# Binding along a strand edge of a DUF676 domain

How does one protein take hold of another's exposed β-strand? Backbone groups along the edge must trade water for new hydrogen bonds, while nearby side chains must suit the flanking helices in shape and polarity. Our target is a DUF676 domain-containing protein from Phytophthora parasitica.

Target sequence: MCFGACLELAEFLRSQKPHTTDEAVNFVTHGYGALVLREAFRSVDWNYTKSKIVMLAPPNRGIRYHKSMKKHVGMAGYGGVAAEELATLSTEELDKRLGKLPRRCYPLVLAGNLCLNPFNQHNYPNDGLVMVEETGIPGEFRQQIIGAPHYLLPSHPKAIGLTQSFLGA

The starting design is a 77-residue minibinder: MSDDEFLEEEFKELKELFKKNKALELELKQLEGGGYIVTIRFEDPDGKTKDIKLNSESPNKFKRKEWFKLVKGLIKQ

Structure prediction before any mutation:
């Protein structure tokens, strides 16, 4: 069960009802933050506003590296026990639990492919923690690959520029 | 400086950047389970309100620094 962040985000989203259906509410997530958002959407009726969602290095299909190093999950740099538990689920379990994004949500996935982690070199391409192939979500999505490791992806100039362009268009 | 104090200083910097760039509202919510929600509210040329809500997987100072670079970039747009 995903506690804390997922429940707080769901409650926060319920409190953020737009004044009109024409108001846009967009999202940017990093890492397991994408799973937290998808879980929150399971308990919030988010279908009356257009939302562009930029997902930076999202482990949407789970993390193969995480599964092979179960006892070292916290050492892989993910915080929050509940959110890390989501990343350990199989792709099939994640799809069943998290479902598709709400109808008016439009995802852009930014995946990192620079692995500086010597313990994850054989799961190519990856950002040290998340494989490019692990970032996909159910349904249609756009993807861009950026030469950055996981924790430097949000600050990479190309990631910032693509995020600005996608959310501003 | 504790993580809480450092976060307040970073958020103060974001508020100053916010004022310079015609954003309508900047809100920071720290999640008990870890991570942050930053809401940046804009008014587009049509007068309609846009929100950008950003959340991060990690509360620690090092990872938060890289995340806030993205937040600053979005405020400047």
């Amino acid at each position: 069960m995903c506690f804390g962040a997922c429940l707080e985000l769901a409650e926060f989203l319920r409190s953020q009802k737009p004044h009109t259906t024409d108001e846009a509410v967009n999202f940017v997530t990093h890492g397991y933050g994408a799973l937290v958002l998808r879980e929150a959407f399971r308990s919030v009726d988010w279908n009356y506003t257009k939302s562009k969602i930029v997902m930076l290095a999202p482990p949407n299909r789970g993390i193969r590296y995480h599964k092979s190093m179960k006892k070292h999950v916290g050492m892989a740099g993910y915080g929050g026990v509940a959110a890390e538990e989501l990343a350990t689920l199989s792709t099939e379990e994640l799809d069943k639990r998290l479902g598709k994004l709400p109808r008016r949500c439009y995802p852009l996935v930014l995946a990192g492919n620079l692995c500086l982690n010597p313990f994850n070199q054989h799961n190519y391409p990856n950002d040290g923690l998340v494989m490019v192939e692990e970032t996909g979500i159910p349904g249609e999505f756009r993807q861009q690959i950026i030469g950055a490791p996981h924790y430097l992806l949000p600050s990479h100039p190309k990631a910032i520029g693509l995020t600005q362009s996608f959310l501003g268009a | 400086m504790s993580d809480d104090e450092f976060l307040e200083e970073e958020f103060k910097e974001l508020k100053e950047l916010f004022k310079k760039n015609k954003a309508l509202e900047l809100e920071l919510k720290q999640l008990e389970g870890g991570g942050y929600i930053v809401t940046i509210r804009f008014e587009d040329p049509d007068g309609k309100t846009k929100d950008i809500k950003l959340n991060s997987e990690s509360p620690n100072k090092f990872k938060r620094k890289e995340w806030f670079k993205l937040v600053k970039g979005l405020i400047k747009q």

Every structure and binding outcome here is a computed prediction, with no assay behind it. The binder's third strand pairs with target A24 through H30, its sheet faces the target helix bearing F12, and its second helix lies near target P154. Each trial alters the running best, initially this design.

## Trial 1: I52S

Binder I52, on the pairing strand, rests against target L167. What's the predicted binding outcome of I52S?

Result: A large reduction. No reliable bound arrangement emerges. Serine is small, polar and less suited to strands, so it may undermine both packing and pairing.

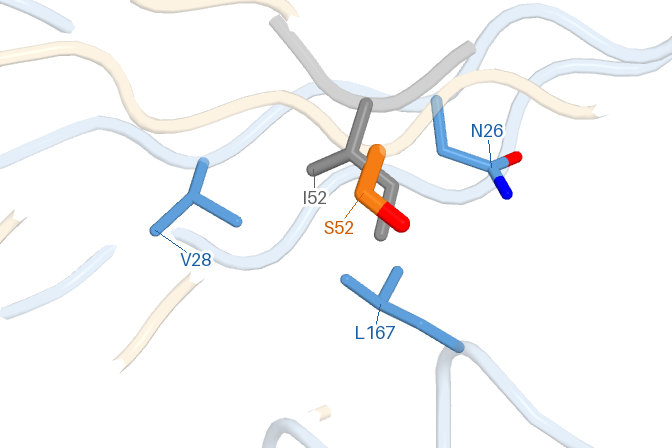
I52S, overlaid on the earlier pose near target N26, V28 and L167, with the old side chain gray, the new orange and target residues blue. Throughout, dashed lines are the polar contacts of just the one model drawn; the text goes by what most predictions agree on, which may be fewer bonds.

## Trial 2: K29Y and T39L

Binder K29, on the first strand, leans on target F12, which T39 on the second only grazes. Where does K29Y with T39L stand against the running best?

Result: Far behind in predicted binding. The model cannot place this variant with confidence. The larger side chains may crowd F12, but neither swap is isolated.

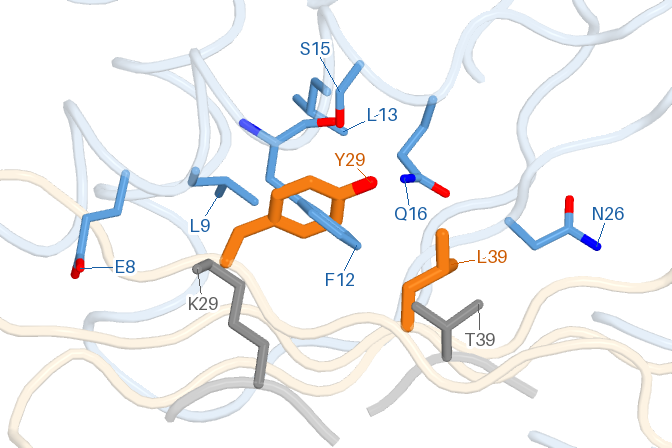
K29Y and T39L, overlaid on the earlier pose near target E8, L9, F12 and Q16.

## Trial 3: E32F and E66D

Binder E32, on the first strand, makes a backbone hydrogen bond with target E8 despite their like charges. Helical E66 touches target L152 and hydrogen-bonds to S155. Are E32F and E66D likely to make the binder stickier?

Result: No, likely much less sticky. The pose is again uncertain. Aspartate may fall short of S155, or phenylalanine may fit poorly.

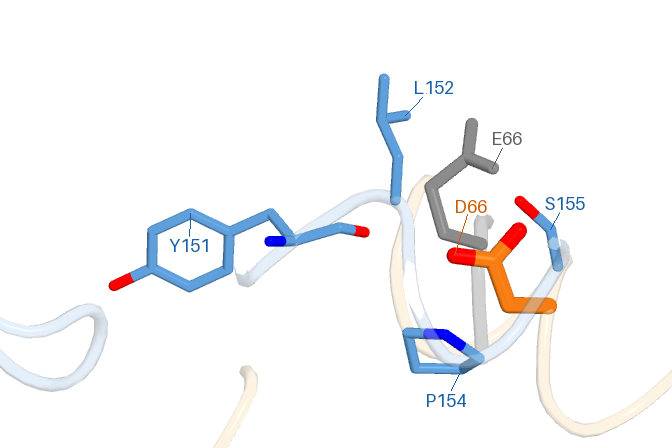
E66D beside target Y151, L152, P154 and S155.

## Trial 4: G35F

Binder G35, on the second strand, has no lasting target contact. Does G35F affect binding?

Result: It seems to: predicted binding improves. F35 nestles against target A5, Y32 and V36, apparently covering vacant nonpolar surface, although binder E57 loses its hydrogen bond to target H150. The swap is kept.

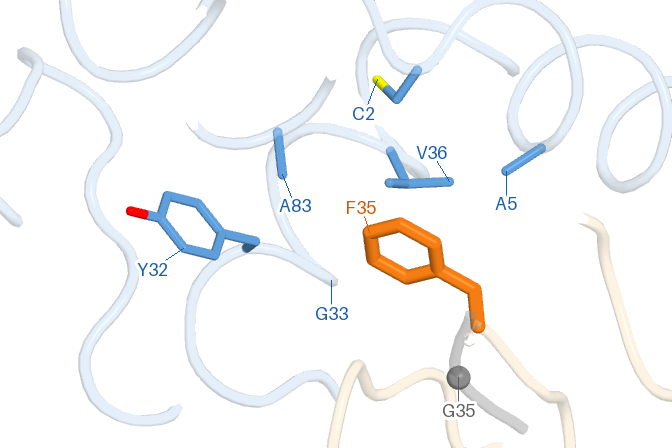
G35F among target A5, Y32, G33 and V36.

## Trial 5: K53I and G73A

Binder K53, on the pairing strand, lies against target F12, V25 and F27 and hydrogen-bonds to Q16. Helical G73 makes a backbone hydrogen bond with target Q164. Is K53I with G73A an improvement over the running best?

Result: Yes, a predicted improvement, and both are kept. I53 gives up Q16 but retains the nonpolar contacts and strand pairing, while A73 holds Q164. Isoleucine plausibly spares the cost of burying a charge, and alanine may steady the helix.

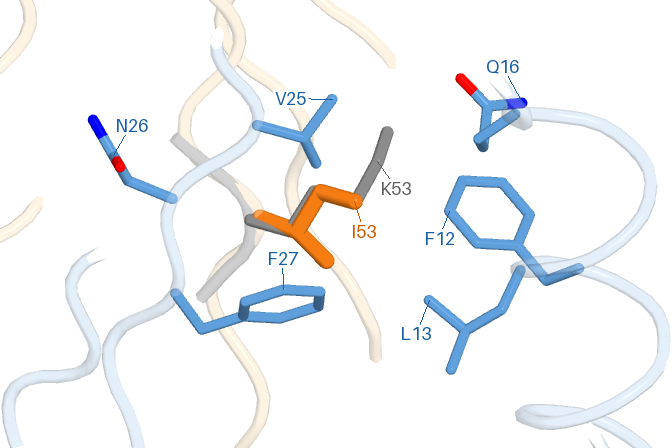
K53I beside target F12, Q16, V25 and F27.

## Trial 6: T39I and K63E

Binder T39 skims target F12, and helical K63 rests on target Y151. What's the likely effect of T39I with K63E?

Result: Likely no real change, so neither is kept. I39 now packs against F12, and E63 still meets Y151, suggesting that this contact needs no particular charge.

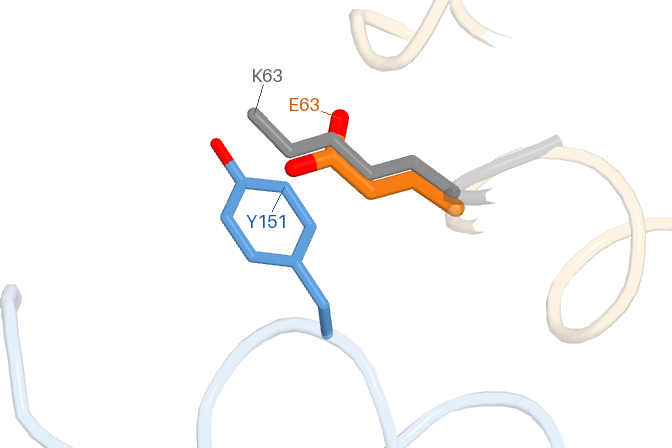
K63E beside target Y151.

## Trial 7: I52T and L54D

On the pairing strand, binder I52 touches target L167 and L54 touches target V28. What's the predicted outcome of I52T with L54D?

Result: A reduction in binding. Both packing contacts vanish. T52 meets target F27 and takes up backbone bonds to N26 and V28, suggesting that the strand slips. As with I52S, polarity seems unwelcome here, though D54 may share the blame.

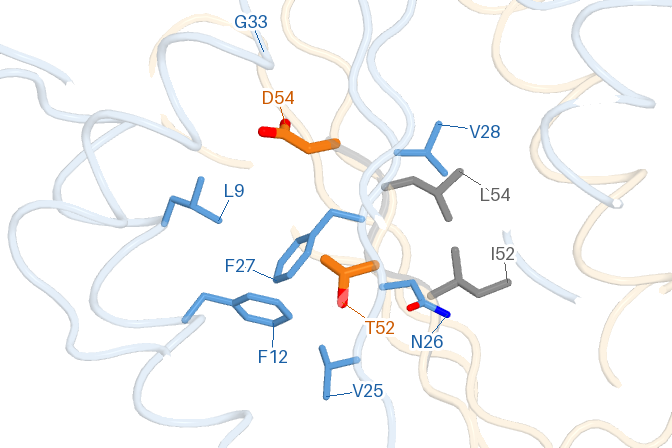
I52T and L54D near target V25, N26, F27 and V28.

## Trial 8: T39H and L70V

Binder T39 brushes target F12, while helical L70 sits against target P154, I160 and T163. Where does T39H with L70V stand against the running best?

Result: Level in predicted binding, so the running best stays. H39 packs on F12, and V70 retains only P154. Either the smaller side chain suffices or the effects cancel.

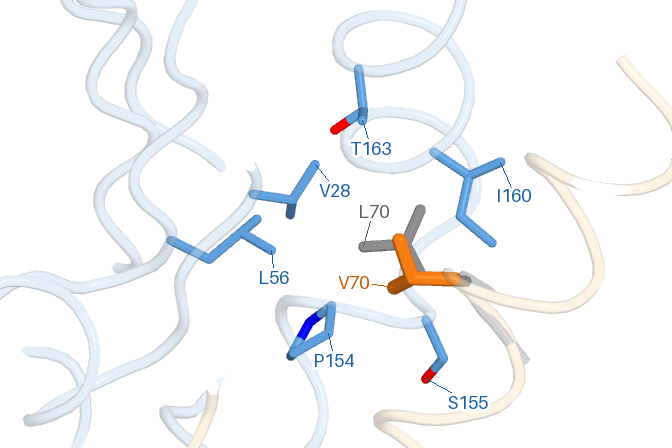
L70V near target P154, I160 and T163.

## Trial 9: E32L and L70N

Binder E32 touches target G4 and E8, and L70 covers target P154, I160 and T163. Are E32L and L70N likely to make the binder stickier?

Result: No, likely less sticky. L32 preserves its contacts without the charge clash. N70 hydrogen-bonds to the P154 backbone but leaves I160 and T163, and an amide may be costly in this largely nonpolar spot.

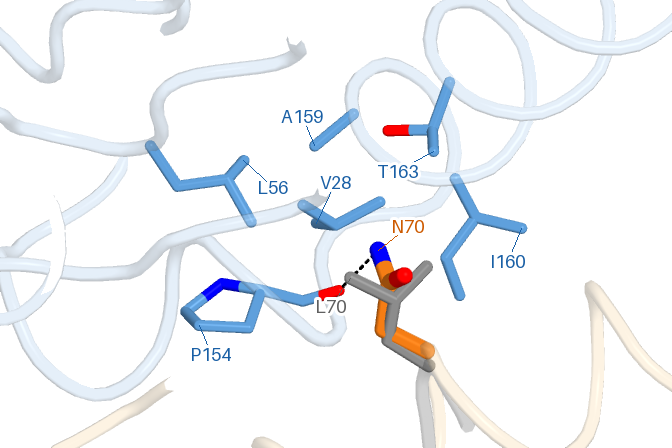
L70N near target P154, I160 and T163.

## Trial 10: E32L and Q77W

Binder E32 lies near the like charge of target E8, and terminal Q77 just reaches target Q164. Does E32L with Q77W affect binding?

Result: It doesn't appear to in the model, and neither is kept. L32 keeps its contacts, and W77 spreads over target Q164, L167 and G168 without evident benefit. Since E32L is tolerated here, L70N becomes the likelier cause of the previous loss.

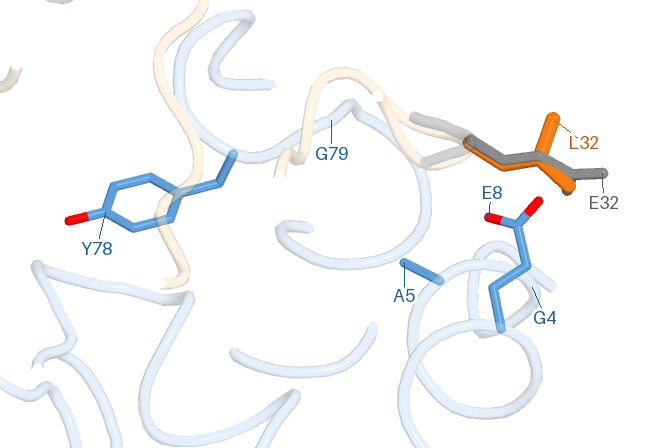
E32L beside target G4, A5 and E8.

## Trial 11: E32K, G33E, K63R and L70F

Binder E32 meets target G4 and E8, loop residue G33 has no stable partner, K63 touches target Y151, and L70 covers target P154, I160 and T163. Do E32K, G33E, K63R and L70F improve on the running best?

Result: No, a predicted step backward. K32 and R63 keep their contacts, E33 bonds to the backbone of target G4 and A5, and F70 additionally reaches target V28 and L56. Binder T49 and N55 lose hydrogen bonds, so added bulk may disturb the strand, though no swap is isolated.

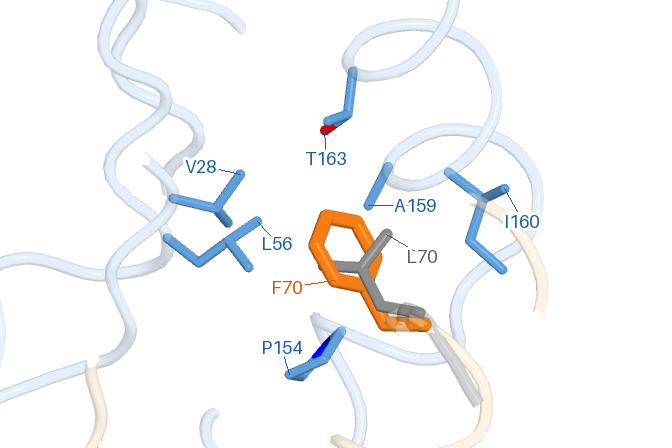
L70F among target V28, L56, P154, I160 and T163.

## Trial 12: R41K, K63S, L70M and A73K

Binder R41, on the second strand, has no regular partner. K63, L70 and A73 meet target Y151, the P154 patch and Q164, respectively. What's the likely effect of R41K, K63S, L70M and A73K?

Result: Likely no real change, and none is kept. K41 stays unengaged, S63 retains Y151, and K73 adds target I160. M70 reproduces leucine's contacts, as suits a flexible nonpolar substitute.

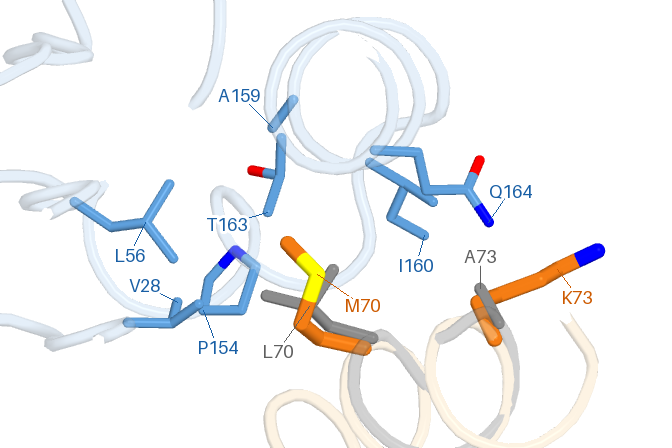
L70M and A73K near target P154, I160, T163 and Q164.

## Trial 13: D51T and N55V

Binder D51 pairs with target A24 and N26 and touches V25. N55 pairs with target V28 and H30 and also bonds to the G33 backbone. What's the predicted outcome of D51T with N55V?

Result: An improvement in binding, and both carry forward. Pairing persists, and V55 trades the extra hydrogen bond for packing on target L9 and G33. Both new residues are β-branched, which favors strands and may add to the benefit.

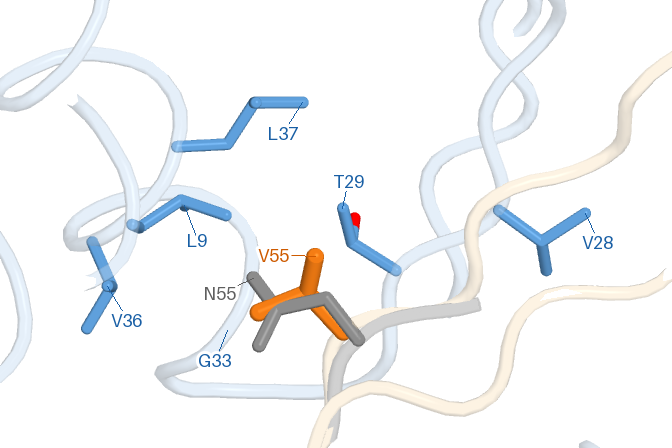
N55V near target L9, V28, G33 and L37.

## Trial 14: T51S

Binder T51 pairs with target A24 and N26 and rests on V25. Where does T51S stand against the running best?

Result: Level in predicted binding, so threonine stays. Serine makes the same contacts, implying that branching matters little at this position.

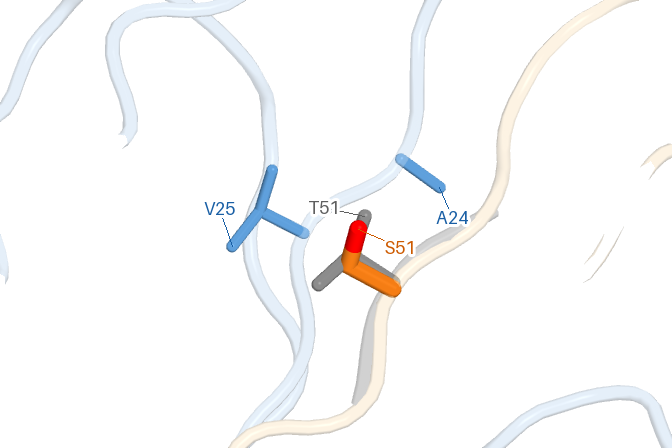
T51S beside target A24 and V25.

## Trial 15: E32K and W67F

Binder E32 remains near target E8, and helical W67 lies against target V28, T29, H30 and P154. Are E32K and W67F likely to make the binder stickier?

Result: Yes, likely stickier, and both are kept. K32 packs against E8 with the repulsion gone, while F67 retains only H30 and P154. Charge and a more comfortable ring size may both help, but E32K also belongs to the losing combination in trial 11.

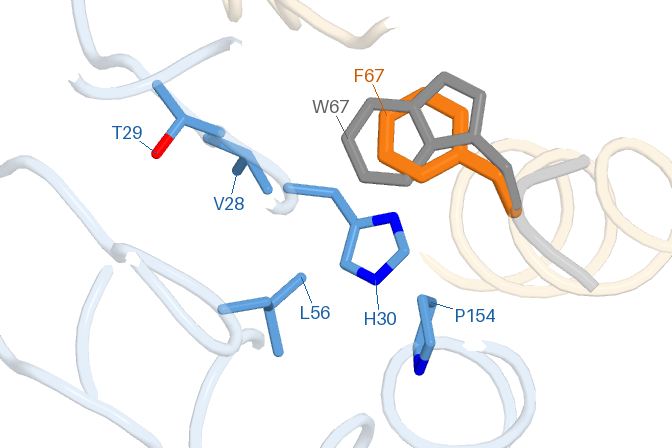
W67F near target V28, T29, H30 and P154.

## Trial 16: E27R and F35R

Binder E27, on the first strand, grazes target F12, and F35 covers target A5, Y32, G33 and V36. Does E27R with F35R affect binding?

Result: It seems to: predicted binding weakens. R27 makes only glancing contact. R35 forms a salt bridge with target E84 but abandons the ring's packing, probably a poor exchange given what G35F gains alone.

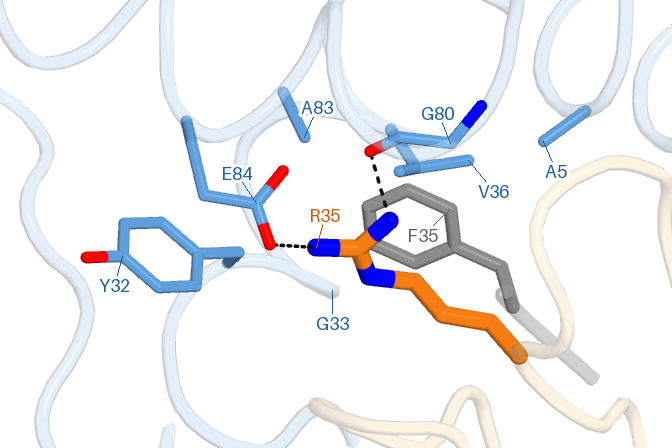
F35R near target A5, Y32, V36 and E84.

## Trial 17: K50R, V55I, P59N and L74M

On the pairing strand, binder K50 skims target A24 and G168, and V55 touches target L9 and G33. Loop residue P59 meets target Y151, and helical L74 meets target T163. Do K50R, V55I, P59N and L74M improve on the running best?

Result: Yes, a predicted improvement, and all are kept. I55 extends to target T29 and L37, M74 adds target Q164, and binder K48 gains a salt bridge with target D22. R50 remains peripheral and N59 disengages. Fuller packing is a plausible explanation, though the credit cannot be divided.

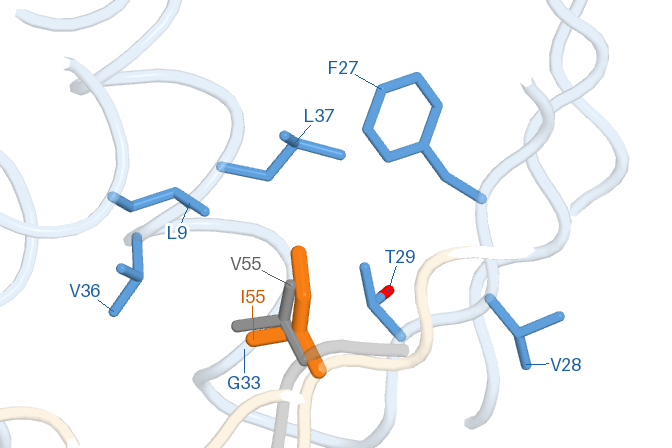
V55I among target L9, T29, G33 and L37.

## What this target wants

The overall best comes from trial 17 and is predicted to bind far better than the start: MSDDEFLEEEFKELKELFKKNKALELELKQLKGGFYIVTIRFEDPDGKTRTIILISESNNKFKRKEFFKLVKAMIKQ

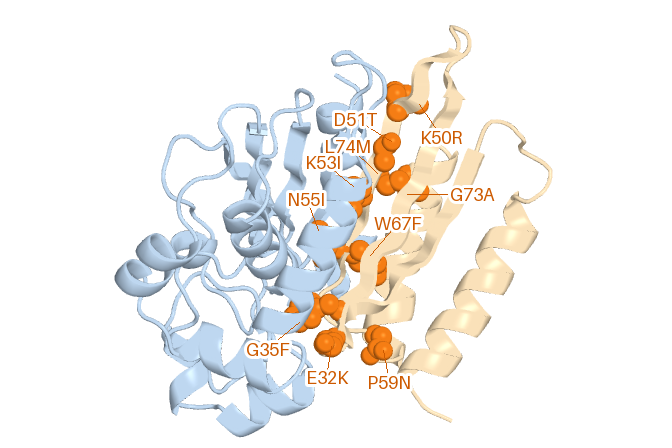
The final complex, with the target pale blue, the binder pale orange and side chains that differ from the start as orange spheres.

The predictions favor a strand whose binder positions 51, 53 and 55 pair with the target backbone from A24 to H30. Threonine or serine serves at 51. Isoleucine suits 53, against target F12, V25 and F27, and 55, against target L9 and L37. Binder 52 and 54 appear to need nonpolar side chains facing target L167 and V28.

The clearest single gain is phenylalanine at binder 35, over target A5, Y32 and V36. On the helix, the favored designs have phenylalanine at 67 and a moderate nonpolar residue at 70, while 63 tolerates variety. Lysine at 32 fits beside target E8, though its benefit is never isolated.

The predictions argue against polar residues at binder 52, 54 and 70, arginine at 35 and, more tentatively, a ring at 70. K29 and E66 are safest retained, since their replacements accompany large predicted losses.